Substitutions in a minibinder against a bacterial protein-glutamate methylesterase

The target is a bacterial protein-glutamate methylesterase.

Target sequence: MSKIRVLSVDDSALMRQIMTEIINSHSDMEMVATAPDPLVARDLIKKFNPDVLTLDVEMPRMDGLDFLEKLMRLRPMPVVMSPR

Starting minibinder: LISVEEYKKMSLEELDKQFEEEVKAAKEAKRKLAKATAPEERASAIMLMVIGAARILQALRDRSPERFEKYYKQLRSL

A model of the two together, with the target as the first chain:
Amino acid sequence: MSKIRVLSVDDSALMRQIMTEIINSHSDMEMVATAPDPLVARDLIKKFNPDVLTLDVEMPRMDGLDFLEKLMRLRPMPVVMSPR
Amino acid sequence: LISVEEYKKMSLEELDKQFEEEVKAAKEAKRKLAKATAPEERASAIMLMVIGAARILQALRDRSPERFEKYYKQLRSL
């Protein structure tokens, strides 16, 4: 059984580190990449083709929603945004 | 879900209580992940497993390295 391949987007380096360590501690999943912003995320998604995208962008950063809209048009995939 | 900025305003005692709640939520989310059949359900469960507790850890990093390490070990043992 292959692991669930996760990619996470968050503008905090500490958050990306914490989430990576938590995800990788579970044997049924792995963090294949993290990205600090939508442009980096786009390139990493092409490279790693993750199973799941998590987008933890707080409300003042509306470019995360714009990124998600464009992504879903080009590469439909499971995406979850952190709730407000 | 409570933001990092809101957690930063909490007392350390309040954060202890919130962390206990997030561990419970993470355990429930892991059980949901095991039963999830749709990709959207799987993505939601994975987010719930990590985000609340990770936000508490981020809020704690500069306030209490001791609590940070304790909580981090608890999360890695889920």

Every structure and every effect on binding described here is computed rather than measured.

The first trial changes binder Arg42 to Asn and Arg76 to Asn, and predicted affinity falls sharply. In the starting design, Arg42 in the third helix rests against target Ile4, while Arg76 in the fourth helix just grazes target Ser25. Asparagine has neither the reach nor the charge of arginine, which may matter at either site. The variant yields no reliable model of the complex, so the cause stays open, and the starting design remains the current lead.

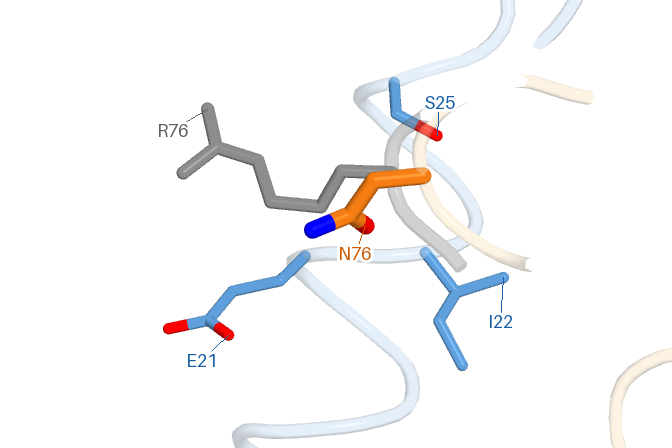
Binder Arg76 to Asn near target Glu21, Ile22 and Ser25, with the old side chain in gray, the new one in orange and target residues in blue. In every panel, a dashed line is a polar contact in that particular model; the text counts only contacts that most of the models share.

The second trial combines binder Leu57 to Phe with Leu75 to Met. It underperforms in silico by a wide margin. The leucines, in the third and fourth helices, lie against Ile18 and Ile22 of a target helix, respectively. Both replacements are hydrophobic, which suggests a problem of shape, but the variant cannot be placed on the target with confidence and neither substitution can be singled out.

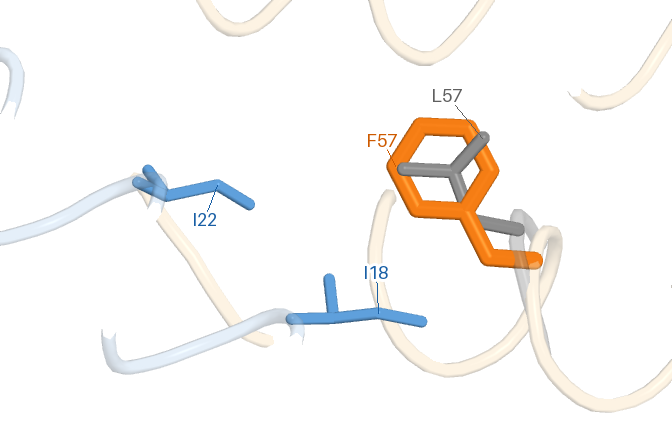
Binder Leu57 to Phe, with target Ile18 and Ile22.

Changing binder Ala43 to Tyr in the third trial is predicted to impair binding. The alanine sits in the third helix, nestled against target Val52, Pro78 and Val80. A space that suits a methyl group probably cannot take a large aromatic ring, although there is no trustworthy model of the variant to confirm this. Alanine stays.

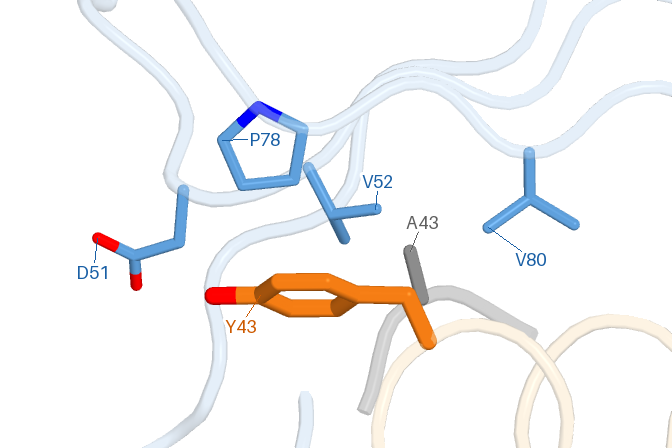
Binder Ala43 to Tyr, with target Asp51, Val52, Pro78 and Val80.

The fourth trial changes binder Leu33 to Glu, and predicted affinity rises. Leucine at this second-helix position only brushes target Ile4, Asp28 and Met29, whereas glutamate forms a hydrogen bond with target His26. The binder also shifts on the target. Its Arg42 gains a salt bridge to target Asp28, and its Pro39 moves from target Pro78 to Ile4 and Val52, while binder Lys30 and Ala43 lose their packing against target His26 and Val80, respectively. A carboxylate plausibly suits this polar loop better than a loosely engaged hydrophobic group, though the shift may contribute too. This variant becomes the current lead.

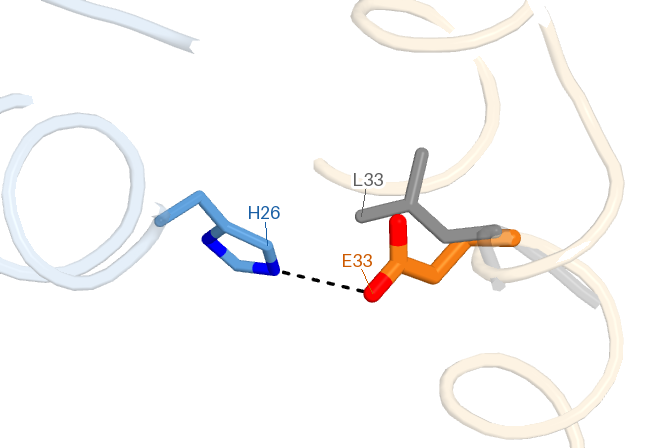
Binder Leu33 to Glu beside target His26, with the old binder overlaid on the new pose.

In the fifth trial, binder Leu1 to Met and Ile51 to Tyr together outperform the current lead in silico. Ile51, in the third helix, touches only target Ser82. Tyrosine keeps that contact, extends across target Met15, Met19, Asp56 and Pro83, and hydrogen-bonds to target Asp10. Nearby, binder Ile46 picks up target Met19, and binder Met47 picks up target Val80 and Met81. At the binder's N-terminus, Met1 stays against target Pro83 and packs against Arg84, where leucine has a backbone hydrogen bond. A ring with a polar tip seems well matched to a site that mixes methionines and aspartates, but this trial does not separate the two substitutions. Both are carried forward.

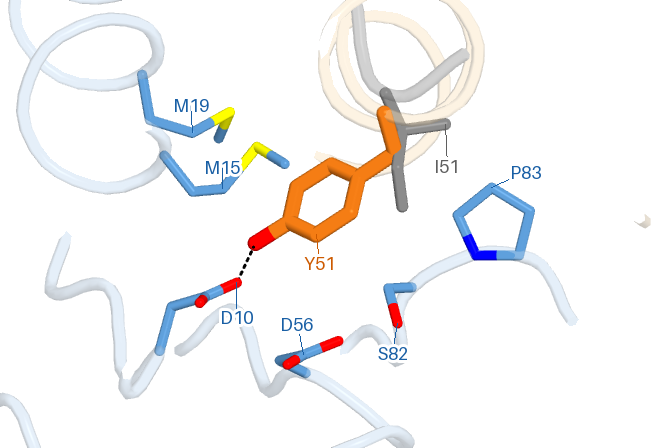
Binder Ile51 to Tyr, with target Asp10, Met15, Met19, Asp56, Ser82 and Pro83.

The sixth trial, binder Gln58 to Glu, leaves predicted binding about the same. Either side chain reaches from the third helix to hydrogen-bond with target Ser12. The two are similar in size and both can accept a bond from a hydroxyl, so the added charge appears to offer little. The current lead keeps glutamine.

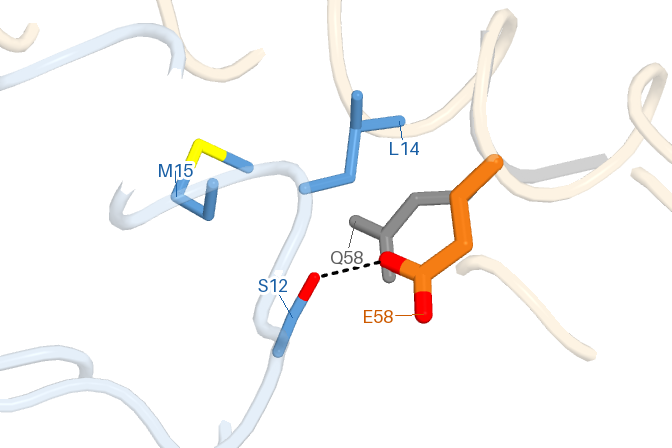
Binder Gln58 to Glu, with target Ser12, Leu14 and Met15.

The seventh trial pairs binder Met1 to Tyr with Met47 to Phe, and predicted binding is weaker. Tyr1 holds on to target Pro83 but not Arg84. In the third helix, Met47 lies against target Thr54, Val80, Met81 and Ser82, and phenylalanine gives up Val80 while adding Met19 and Leu55. One helical turn away, binder Tyr51 loses its hydrogen bond to target Asp10 and its packing against Met19 and Asp56. The rigid ring may be competing with the tyrosine for space, a reminder to check the neighbors of any substitution. Neither change is kept.

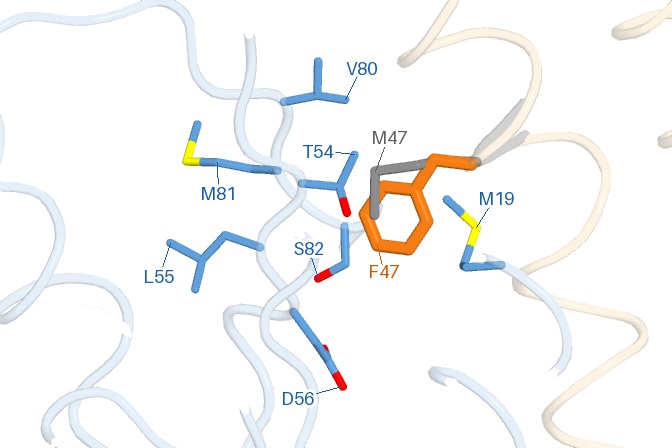
Binder Met47 to Phe, with target Met19, Thr54, Leu55, Asp56, Val80, Met81 and Ser82.

With binder Met47 to Leu and Arg61 to Trp, the eighth trial comes out far behind in the prediction. Met47 normally reaches the target's strands at Thr54, Val80 and Met81, while Arg61, further along the same binder helix, makes only glancing contact with target Leu14. Branched leucine may fit poorly where flexible methionine lies, or tryptophan may be too bulky. No dependable complex emerges to distinguish these possibilities.

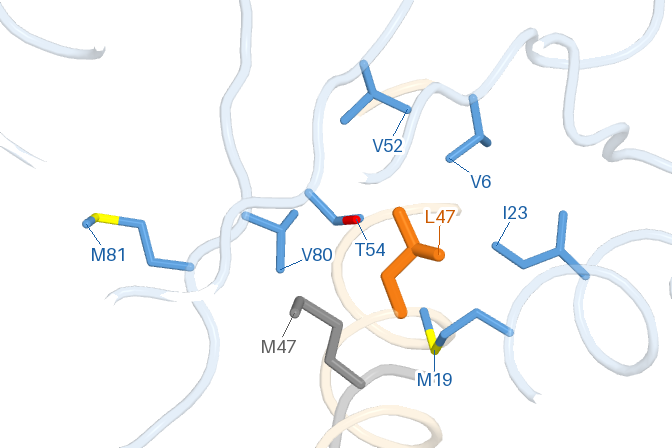
Binder Met47 to Leu, with target Val6, Met19, Ile23, Val52, Thr54, Val80 and Met81.

The ninth trial changes binder Arg42 to Tyr and Tyr51 to Asn. Predicted affinity falls steeply. In the current lead, Arg42 forms a salt bridge with target Asp28 and leans on Ile4 and Met29, and a neutral tyrosine cannot supply that charge pairing. Asparagine at binder position 51 is probably too small to cover target Met15 and Met19 and still reach Asp10. Both explanations rest on the old contacts, since the variant's placement is uncertain.

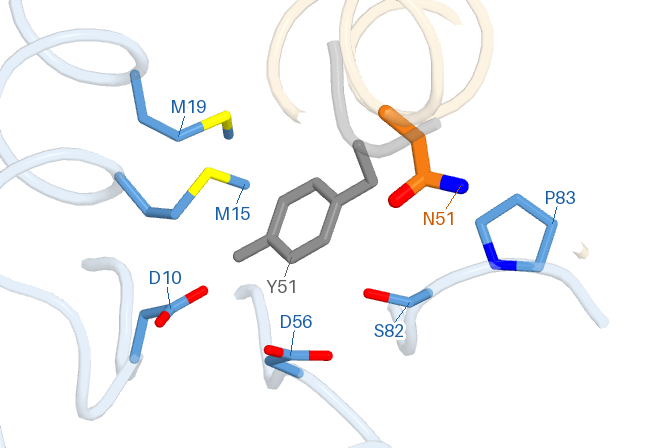
Binder Tyr51 to Asn, with target Asp10, Met15, Met19, Asp56, Ser82 and Pro83.

In the tenth trial, binder Ala54 to Ser comes out roughly level with the current lead in the prediction. Both residues sit against target Met15 from the third helix. The added hydroxyl finds no hydrogen-bond partner on the target and seems merely tolerated, so the substitution is not adopted.

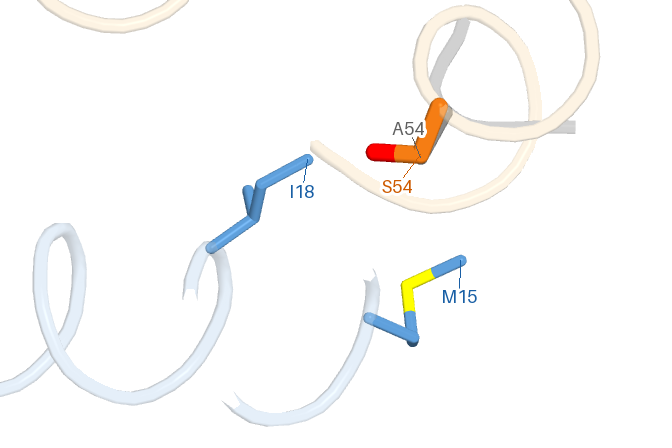
Binder Ala54 to Ser, with target Met15 and Ile18.

The eleventh trial joins binder Met47 to Phe with Tyr51 to Leu and underperforms in silico. Phe47 spreads onto target Met15, Met19 and Leu55 and leaves Val80. Leu51 retains target Met15, Ser82 and Pro83, but loses Met19, Asp56 and the hydrogen bond to Asp10. Binder Arg55 also loses a hydrogen bond to the backbone of target Pro83, and binder Met1 and Ala54 part from target Arg84 and Met15, respectively. Extra hydrophobic contact at position 47 apparently does not make up for these losses.

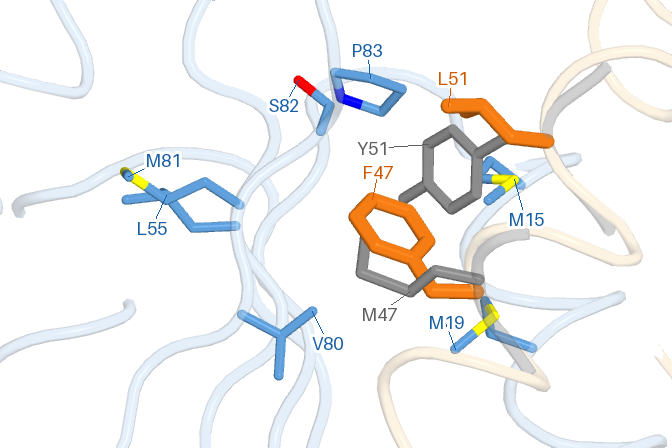
Binder Met47 to Phe and Tyr51 to Leu, with target Met15, Met19, Leu55, Val80, Met81, Ser82 and Pro83.

The twelfth trial, binder Ile2 to Pro with Ala54 to Gly, is predicted to improve binding. Position 2, in the N-terminal loop, has no steady contact with the target before or after. Alanine at 54 packs against target Met15, whereas glycine only skims Met15 and Ile18. Elsewhere, binder Arg55 gains a hydrogen bond to target Ser82, binder Gln58 meets target Met15, and binder Glu33 settles against target His26, though binder Met1 loses target Arg84. Removing a methyl group might let the helix seat differently, and proline might stiffen the loop, but the contacts at the substituted sites do not explain the gain. Both substitutions enter the current lead.

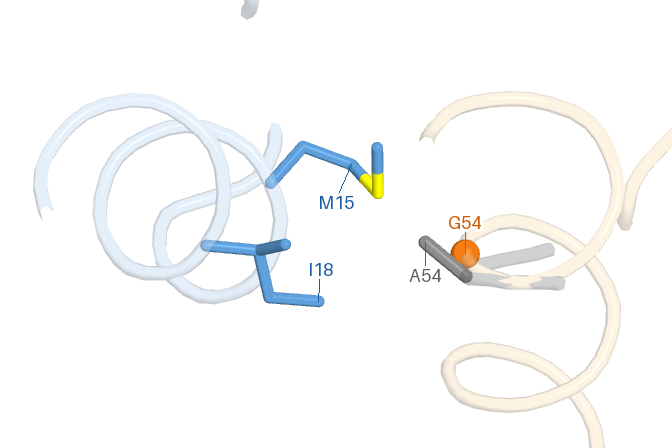
Binder Ala54 to Gly, with target Met15 and Ile18.

The thirteenth trial changes binder Tyr51 to Val and Leu75 to Phe, and predicted binding is weaker. Of the tyrosine's partners on the target, the short valine keeps only Pro83, and binder Arg55 loses its bond to that residue's backbone. At binder position 75, contact moves from target Ile18 to Ile22, which binder Val50 no longer touches. The vacated tyrosine site is a likely cause, though the new ring may add to the cost.

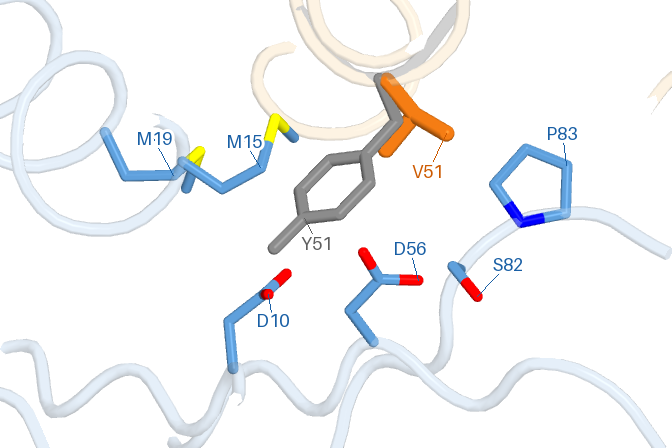
Binder Tyr51 to Val, with target Asp10, Met15, Met19, Asp56, Ser82 and Pro83.

Binder Leu48 to Phe and Tyr51 to Phe make up the fourteenth trial, in which predicted affinity falls a long way. Position 48, in the third helix, touches target Pro83 with either side chain. Phe51 stays against target Asp56, Ser82 and Pro83, but lacks the hydroxyl that bonds to Asp10 and also loses Met15 and Met19. Binder Met47 comes away from target Val80 and Met81, and the salt bridge from binder Arg55 to target Asp56 breaks. New contacts from binder Arg42 to target Ile4 and from binder Gln58 to target Leu14 do not compensate. The hydroxyl may anchor this whole region, although the added bulk at 48 could also be responsible.

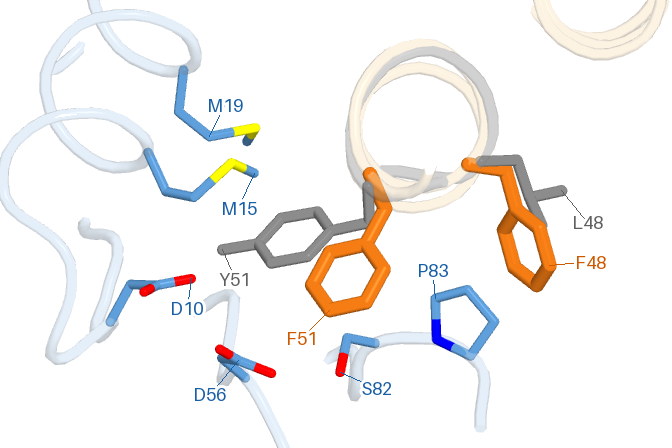
Binder Tyr51 to Phe and Leu48 to Phe, with target Asp10, Met15, Met19, Asp56, Ser82 and Pro83.

The fifteenth trial changes binder Arg61 to Gln, with essentially no change in predicted affinity. Glutamine rests against target Leu14, which arginine hardly engages, and binder Arg76 gains packing against target Glu21. Added contacts in a model need not mean stronger predicted binding, and the current lead retains arginine.

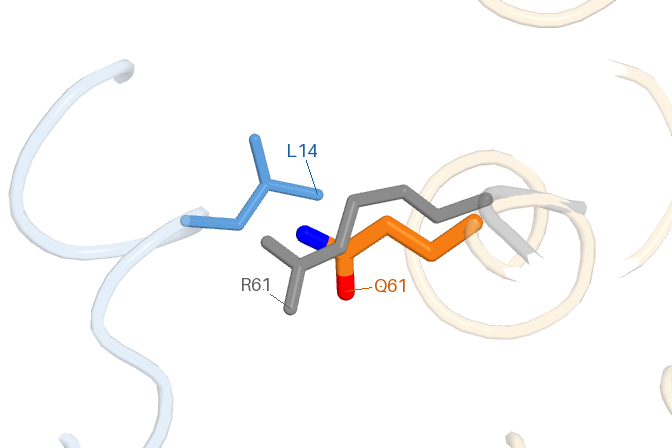
Binder Arg61 to Gln, with target Leu14.

The sixteenth trial combines binder Met47 to Leu with Tyr51 to Ile and heavily underperforms in silico. Leu47 touches target Met19 and Ser82 but no longer reaches Thr54, Val80 or Met81, and Ile51 keeps only target Ser82 and Pro83. Binder Arg55 loses its hydrogen bonds to those same residues, and binder Met1 leaves target Pro83. Shorter, branched side chains on adjacent turns probably leave the center of the interface underfilled.

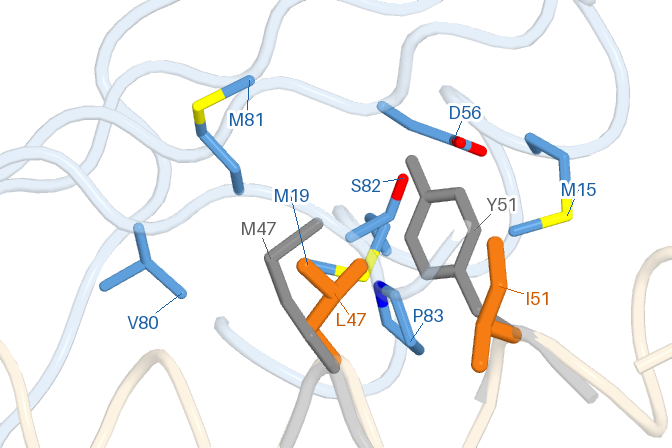
Binder Tyr51 to Ile and Met47 to Leu, with target Met15, Met19, Asp56, Val80, Met81, Ser82 and Pro83.

The best design overall is the one from the twelfth trial, which comes out far ahead of the start in the prediction and has a confidently modelled interface. It carries Leu1 to Met, Ile2 to Pro, Leu33 to Glu, Ile51 to Tyr and Ala54 to Gly.

Final sequence: MPSVEEYKKMSLEELDKQFEEEVKAAKEAKRKEAKATAPEERASAIMLMVYGAGRILQALRDRSPERFEKYYKQLRSL

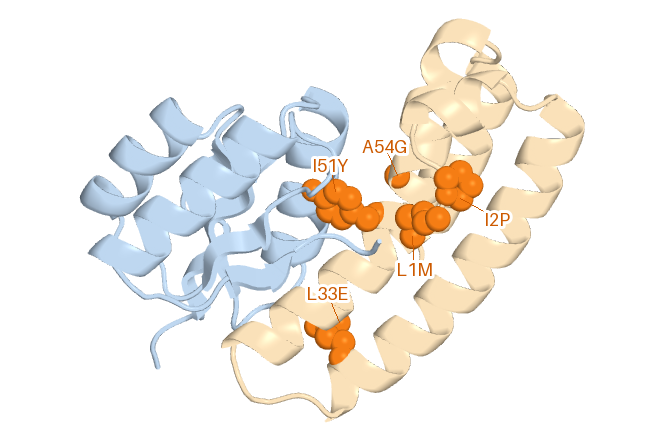
The whole final complex, with the target in pale blue, the binder in pale orange and the side chains that differ from the start as orange spheres.

Against this target, the predictions favor an interface built on the binder's third helix. At its center they favor tyrosine at 51, which covers target Met15 and Met19 and hydrogen-bonds to Asp10, and flexible methionine at 47, which reaches target Thr54, Val80 and Met81. Binder Ile46 and Val50 add hydrophobic packing along the target helix. Small residues suit positions 43 and 54, with alanine at the first and glycine, tested only alongside Pro2, at the second. Around this core, the favored design matches polar partners: binder Glu33 with target His26, Arg42 with target Asp28, Arg55 with target Asp56 and Ser82, and Gln58 with target Ser12. Glutamate at 58 and glutamine at 61 are tolerated without predicted benefit.

The predictions argue against a bulky ring at binder position 43. They also disfavor every variant that replaces Tyr51, Met47 or Arg42, or the leucines at 57 and 75. Those substitutions are all tested in pairs, so the case is strongest for preserving Tyr51 and Met47, where predicted binding weakens across several different combinations.